Scientist: Which surface of this pyridoxamine 5'-phosphate oxidase family protein from Spiribacter halobius does the binder cover?

Colleague: An exposed strand edge, the sheet beside it and a nearby helix. All structures and binding effects here are computed, not measured.

Scientist: The target is MIQACAARSTTVTRHQTQPAYRRVRRHPERASYCVEDAYSILDEALVAHVSFTMDARPFIVPMGFARDGNRLLLHGARGSRICRQLAKGIPATVAVTLLDGLVLARSTFHHSMNYRSVVVFGQCEPITDIEDKDKGLELLVEHIVPGRSQDARRPTRQELEATGLLAMPIEDFSIKRRSGPPVDDPADLDFPCWAGVLPTHLALGQPQPDSNGPPPPECPDYVERYRR

The starting minibinder is MVIYYKLAIVIPKGNEELAIGLPRLTRENLEEFLRDFFDAIEGVEGITVTINIERIEEPPAPKKYEENIKLYMKSDMEKVREFLS

Predicted structure:
């Protein structure tokens, strides 16, 4: 652990120096942690935005996704413009973002957010084999709601044929993130307003049973105990 | 089997951090990327950078990857320059 110098207070004294959590200490094997950090963020996120260029114009759309080892699975309607273009292997970017907090400084200029984001750049390949597509869609269901795929009806062959499934190897990625408190100019530290971090997280409401058809079964544990 | 290099770079900047991962570079591409990277950080005071390079042996990369690797490298360098600006 050699990269401790930035976390150590200088003799000054600068006890306004940020708390211990302000940065992760460096490790010689940081590259391993970087990949694991990207996977962790991807596994936590529920929505990805997919960007690509077509006819010299930029496009961006939200898509369902899941990580399958060292690749991303992307889900959409097979006949859609987006799935058809991505299936050709055009360059694409997949981004996910998690908002972790609102950072309120004593000056508005220094307001910020805490966040974790991953951007994956690559090209998609379509998954056309019906059995592979069925397995991939199961991973997508489990990514969003662990335990659900064993409970709900499996897709029919016709449904599988209508669904677009794409794979993008995770061959190039970046992580951008911020953590920690507001950082005011020193001259503002005496300004008498509250400063700090308002943490954010995905909030889950009460499950709302479907009222169509017969009285619903009891809400399953994987819904009642859902965590993200 | 072909020799590749797995590159990861981590750049802290205050309370923010950028990390870049390029998992399958030839030696020539690794050298080019690092040259550009050192040019990009020239004159940036107080910078701390973690660079990890792992030598790996893998089957030849798909032709599509080889055709696009320069695009990947340029995209990542643009992210680095933007982050440091």
């Amino acid at each position: 652990m050699i990269q401790a110098c930035a976390a150590r207070s200088t003799t000054v004294t600068r006890h306004q120096t940020q708390p211990a959590y302000r940065r992760v200490r460096r490790h010689p094997e940081r590259a391993s942690y970087c990949v694991e950090d990207a996977y962790s963020i991807l596994d936590e996120a529920l929505v990805a935005h997919v960007s690509f260029t077509m006819d010299a114009r930029p496009f961006i759309v939200p898509m369902g996704f899941a990580r399958d080892g060292n690749r991303l699975l992307l889900h959409g309607a097979r006949g859609s413009r987006i799935c058809r273009q991505l299936a050709k292997g055009i360059p694409a970017t997949v981004a996910v973002t998690l908002l972790d907090g609102l950072v309120l400084a004593r000056s508005t200029f220094h307001h910020s957010m805490n966040y974790r984001s991953v951007v994956v750049f690559g090209q998609c390949e379509p998954i056309t084999d019906i059995e592979d597509k069925d397995k991939g869609l199961e991973l997508l269901v489990e990514h969003i709601v662990p335990g659900r795929s064993q409970d709900a009806r499996r897709p029919t062959r016709q449904e599988l044929e209508a669904t677009g499934l794409l794979a993008m190897p995770i061959e190039d990625f970046s992580i951008k993130r911020r953590s920690g408190p507001p950082v005011d100019d020193p001259a503002d530290l005496d300004f008498p307003c509250w400063a700090g971090v308002l943490p954010t997280h995905l909030a889950l409401g009460q499950p709302q049973p479907d009222s169509n058809g017969p009285p619903p079964p009891e809400c399953p544990d994987y819904v009642e105990r859902y965590r993200r | 089997m072909v020799i590749y290099y797995k590159l990861a770079i981590v750049i802290p900047k205050g309370n923010e951090e950028l990390a870049i991962g390029l998992p399958r570079l030839t030696r020539e591409n690794l050298e080019e990327f690092l040259r550009d990277f050192f040019d990009a950080i020239e004159g940036v005071e107080g910078i701390t950078v973690t660079i990890n390079i792992e030598r790996i042996e893998e089957p030849p990369a798909p032709k599509k990857y080889e055709e696009n690797i320069k695009l990947y490298m340029k995209s990542d360098m643009e992210k680095v320059r933007e982050f440091l600006s």

The first design is E17V/Y65S. Binder E17, on its second strand, forms salt bridges with target R26 and R177, while Y65, on its second helix, grazes target E171.

Colleague: It ties with the start in silico, so the start remains the baseline. V17 loses the bridges but keeps backbone pairing with target R177, which may matter more. S65 makes no lasting contact.

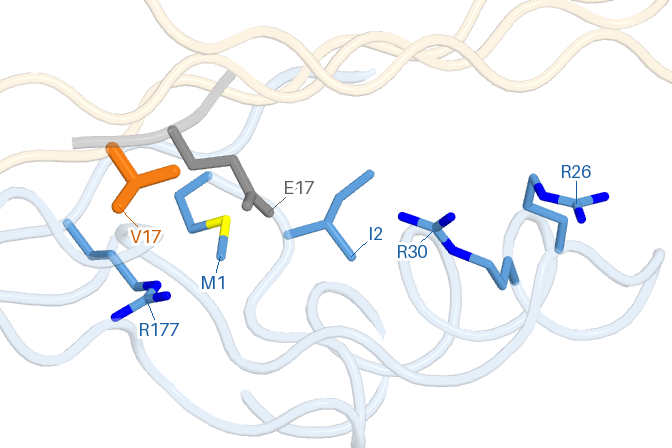
E17V near target R26, R30 and R177, with the old side chain gray, the new one orange and target residues blue. Here and below, any dashes link polar atoms that lie close in one sampled model; the discussion ignores those that don't recur across predictions.

Scientist: And K64R/K79I, on that helix? K64 rests against target Q123, and K79 hydrogen-bonds to target S174.

Colleague: In silico, another draw. R64 reaches the target's K88 backbone and E125, and I79 moves against target F121, without net predicted benefit.

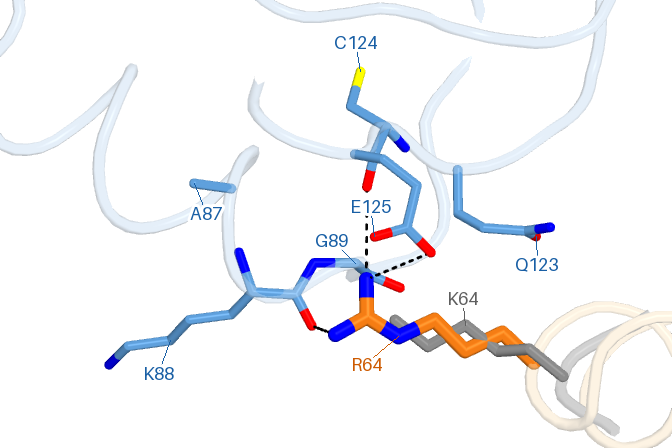
K64R near target K88, G89, Q123 and E125.

Scientist: What about E17Q/P23G? E17 has its salt bridges, and P23, just past the strand, touches target E171.

Colleague: This outperforms the baseline by far in silico and replaces it. Q17 keeps only backbone pairing, while G23 hydrogen-bonds through its backbone to target E171 and D172. Glycine has the flexibility and amide hydrogen proline lacks, plausibly extending the pairing, though neither mutation is isolated.

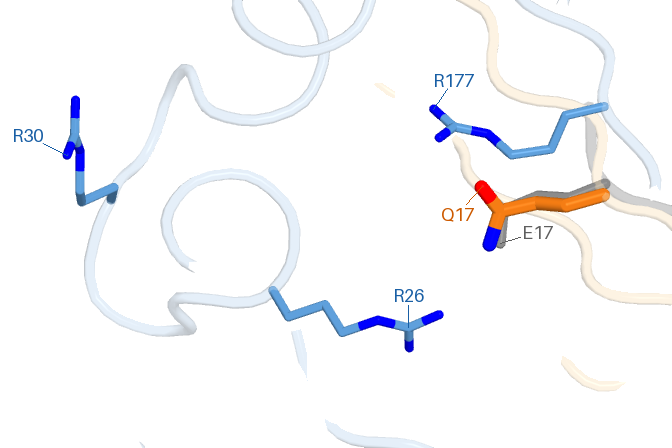
E17Q near target R26, R30 and R177.

Scientist: Next is N15S/Y72D. Loop residue N15 bonds to the backbone of target S179 and P181; helix residue Y72 covers target F121, G122 and D172.

Colleague: It underperforms heavily in silico. S15 loses the P181 bond, and D72 sets a negative charge beside target D172. Either could be responsible.

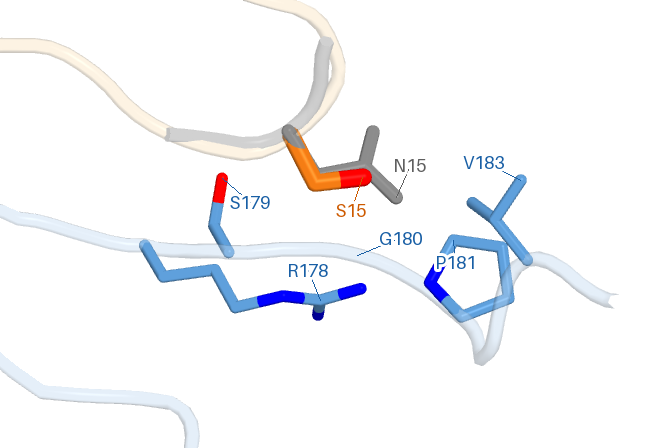
N15S near target R178, S179 and P181.

Scientist: Q17E/T50P/Y65R? Q17 pairs with target R177, loop residue T50 has no stable partner, and Y65 now hydrogen-bonds to target D172.

Colleague: The trio outperforms in silico and becomes the baseline. On the target, E17 bridges R30 and R177, P50 meets H27 and R30, and R65 bridges E171 and D172. Matched charges and added helix contact may both contribute.

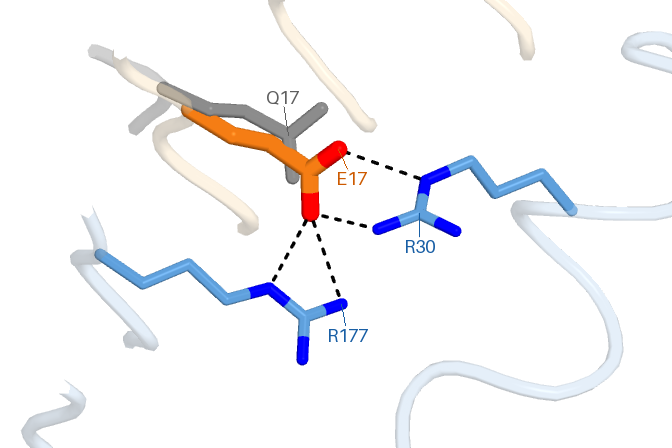
Q17E near target R30 and R177.

Scientist: How about N15F/N52H? N15 holds the target's S179 and P181 backbone, and N52, on the third strand, touches target A31 and S32.

Colleague: In silico it underperforms severely. Neither replacement keeps a stable contact, and the binder shifts, losing salt bridges to target R177 and E171. The rings may be too bulky.

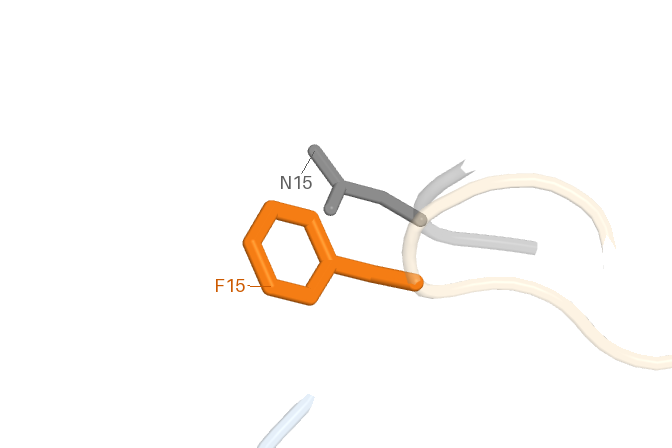
N15F, with the old binder laid onto the new pose and no target residue close enough to draw.

Scientist: R65Y/K79L? R65 bridges target E171 and D172, and K79 bonds to target S174.

Colleague: The in silico result is level. Y65 hydrogen-bonds to target D172 and L79 lies against F121, suggesting that neither positive charge is essential.

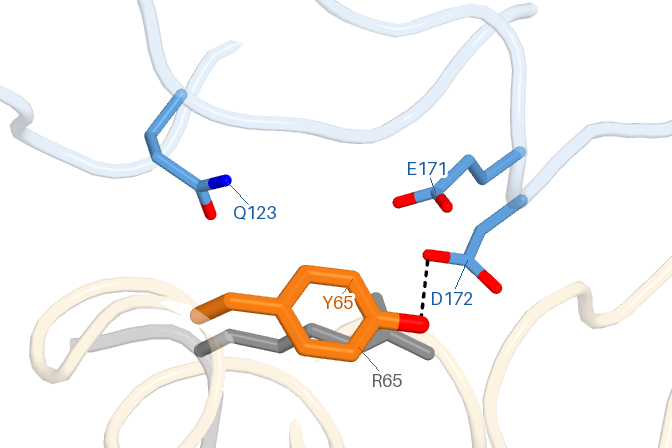
R65Y near target Q123, E171 and D172.

Scientist: Then V10L/E16F/K79M. V10, on the first strand, touches target R30 and A31, E16 bonds to target Y115, and K79 to target S174.

Colleague: No real difference in silico. L10 retains target R30, F16 lies against Y115 and R178, and M79 against S174. Nonpolar contact perhaps compensates for the lost hydrogen bonds.

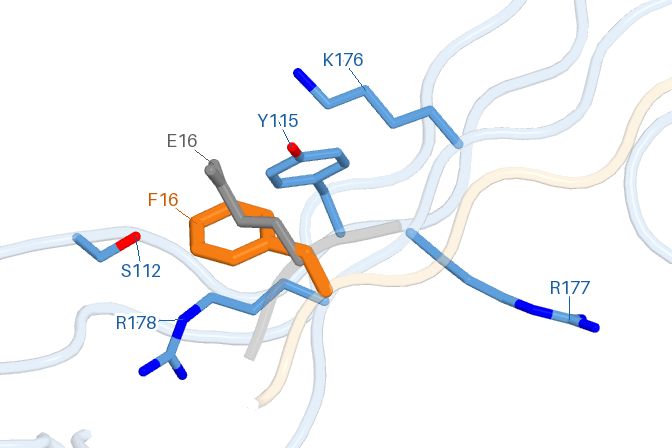
E16F near target Y115 and R178.

Scientist: P50A/I51Q? P50 sits against target H27 and R30, and I51 just brushes target A31.

Colleague: It matches the baseline in silico. Both replacements merely skim the target, so the proline's contacts look dispensable.

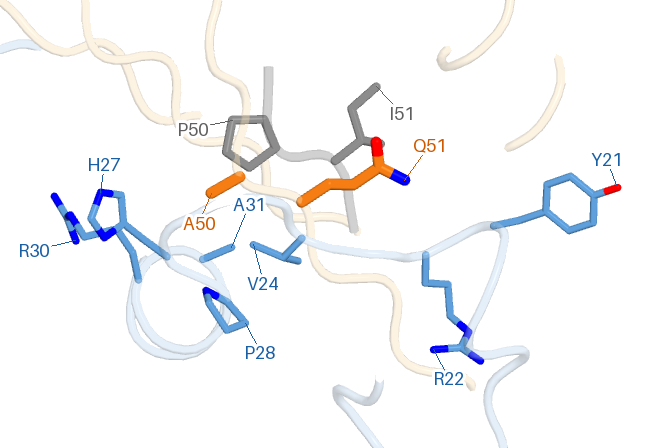
P50A/I51Q near target H27, R30 and A31.

Scientist: And R24I/P50W? Loop residue R24 forms a salt bridge with target E171, and P50 meets target H27 and R30.

Colleague: That underperforms by a wide margin in silico. I24 hardly reaches target E171, and W50 touches only R30. A lost polar bond or tryptophan's bulk could explain it.

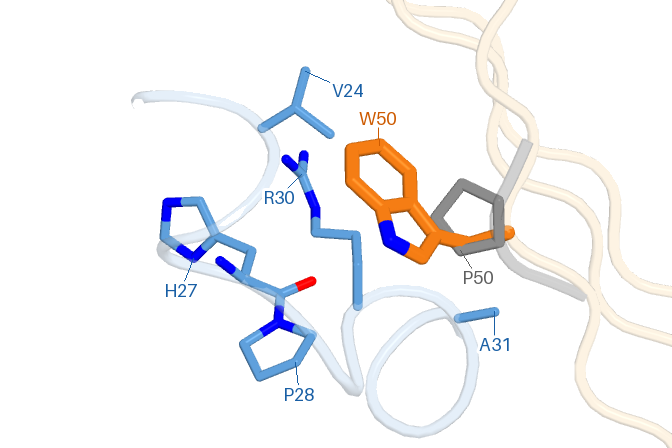
P50W near target H27 and R30.

Scientist: A19M/F83E? A19 pairs with the backbone of target I175, and helix residue F83 leans on target K176.

Colleague: It underperforms in silico, despite M19 reaching target R30, C34 and D37 and E83 bridging K176. The contacts don't explain this; methionine may crowd the strand, or an exposed salt bridge may poorly replace the ring.

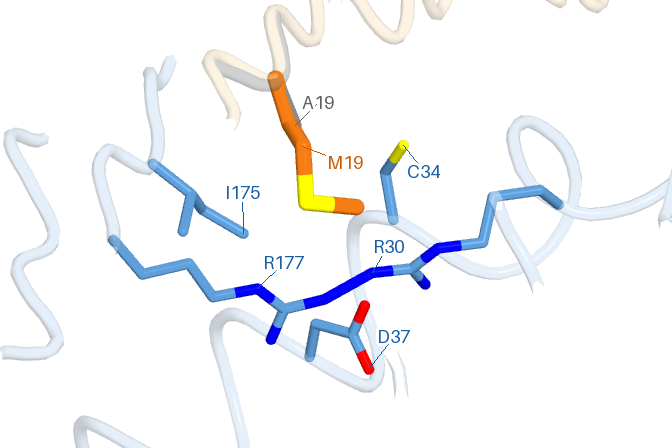
A19M near target R30, C34, D37 and I175.

Scientist: What of R65Y/N68Y? R65 bridges target E171 and D172, and N68, on the same helix, touches target P91.

Colleague: The two designs are comparable in silico. Y65 again bonds to target D172, apparently an adequate substitute, and Y68 spans target P91 and Q123.

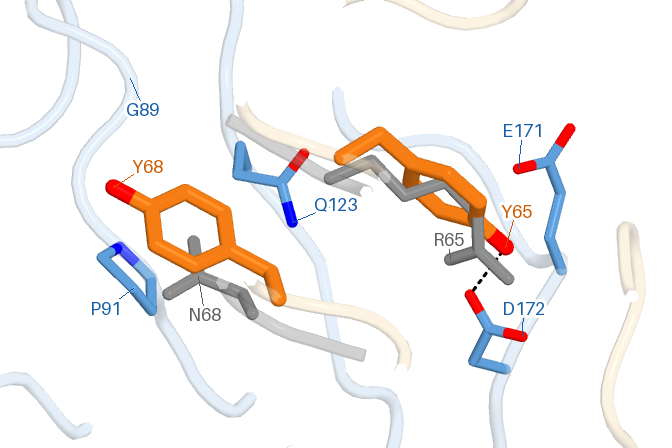
R65Y/N68Y near target P91, Q123, E171 and D172.

Scientist: L22F/D76L? Strand residue L22 touches target D172, and helix residue D76 only skirts target F121, F173 and S174.

Colleague: This design outperforms in silico and is the new baseline. F22 stays against target D172, while L76 and binder K79 settle onto target F121 and S174. Leucine probably suits that aromatic patch better than a charge, though F22 may share the credit.

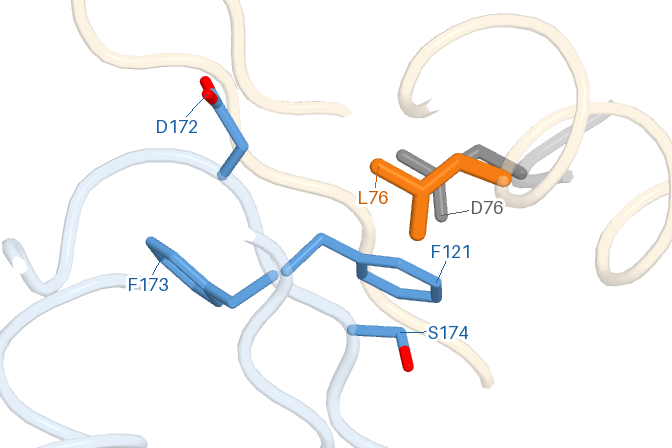
D76L near target F121, D172, F173 and S174.

Scientist: A8E/R24T? A8, on the first strand, touches target A31 and C34, and R24 bridges target E171.

Colleague: Performance holds steady in silico. E8 bonds to the backbone of target C34 and V35. T24 hydrogen-bonds to target E171, so a polar group may suffice there.

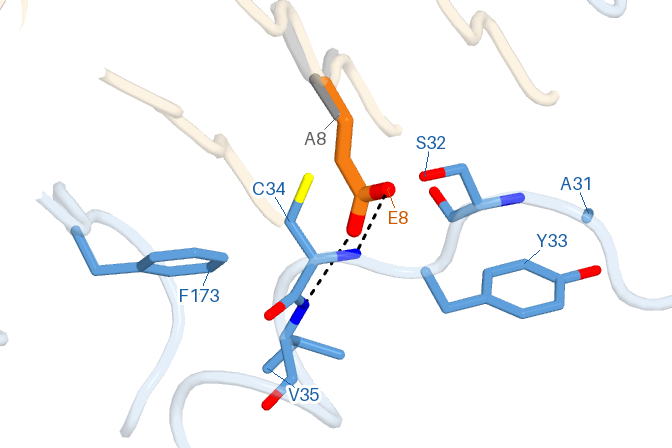
A8E near target Y33, C34 and V35.

Scientist: E17D/L18W? E17 bridges target R30 and R177, and L18 lies against target K176.

Colleague: In silico, it underperforms sharply. The shorter D17 loses target R30, W18 spreads over S174 and K176, and binder Y72 loses target G122. Since earlier designs tolerate an uncharged residue 17, tryptophan crowding is a plausible but unproven cause.

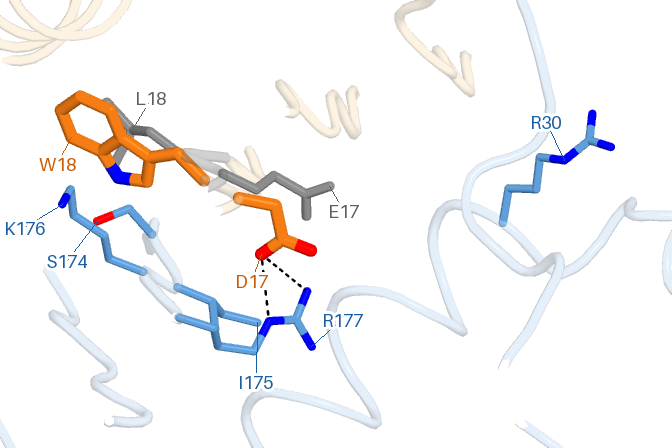
E17D/L18W near target R30, S174, K176 and R177.

Scientist: A8E/P50E? A8 touches target A31 and C34, while P50 now only grazes A31.

Colleague: Essentially unchanged in silico. E8 bonds to the target's C34 backbone and E50 scarcely reaches target R25, so both positions seem permissive.

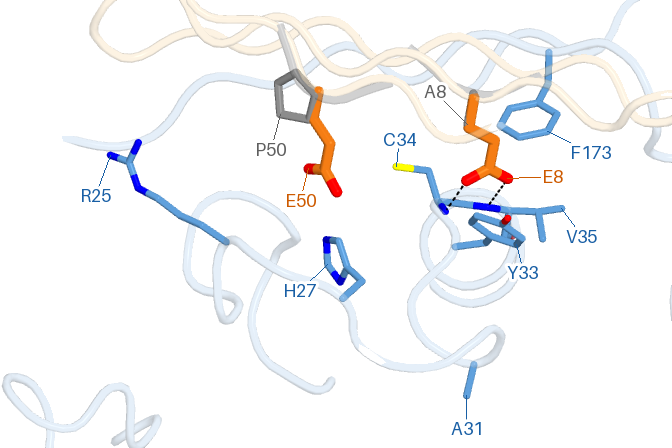
A8E/P50E near target R25 and C34.

Scientist: And E16V/Y72S? E16 bonds to target Y115; Y72 covers target F121 and D172 and bonds to G122 and Q123.

Colleague: It keeps pace in silico. V16 touches target K176 and R178, S72 nearly loses contact, and binder N68 bonds to target Q123. The ring seems dispensable, so the N15S/Y72D setback more likely reflects the added charge or losing N15.

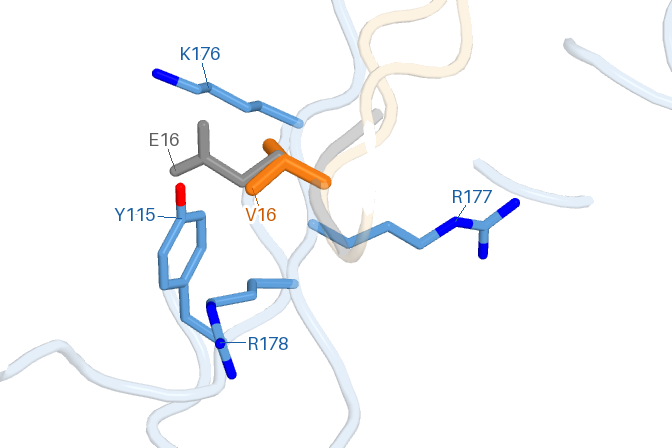
E16V near target Y115, K176 and R178.

Scientist: Which design is best overall?

Colleague: The one carrying L22F/P23G/T50P/Y65R/D76L, which far outperforms the start in silico, with a confidently predicted interface: MVIYYKLAIVIPKGNEELAIGFGRLTRENLEEFLRDFFDAIEGVEGITVPINIERIEEPPAPKKREENIKLYMKSLMEKVREFLS

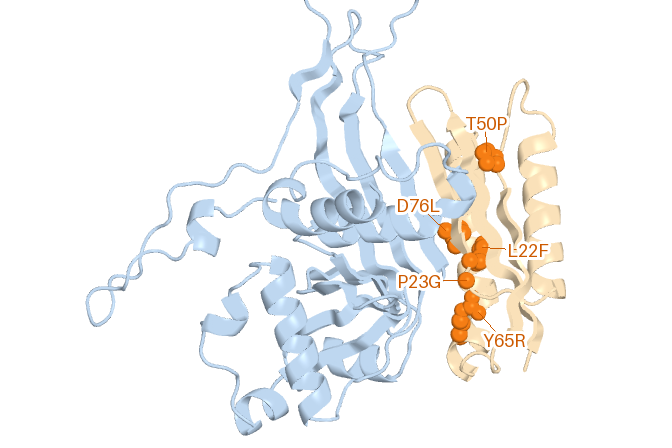
The final complex, with the target pale blue, the binder pale orange and side chains differing from the start as orange spheres.

Scientist: What does this target want from a binder?

Colleague: The predictions favor backbone pairing from binder positions 15, 17, 19, 21 and 23 along target E171 to S179, with asparagine at 15 and glycine at 23. They favor glutamate at 17 facing the target's arginines, hydrogen-bond donors at 24 and 65 facing E171 and D172, and nonpolar side chains at 22, 76 and 83, with leucine 76 against target F121. Binder positions 8, 16 and 79 tolerate variety.

With the caveat that mutations come in groups, the predictions discourage replacing binder N15, adding bulk at 18, 19 or 52, putting tryptophan at 50 or a nonpolar residue at 24, and placing an acid at 72 beside target D172.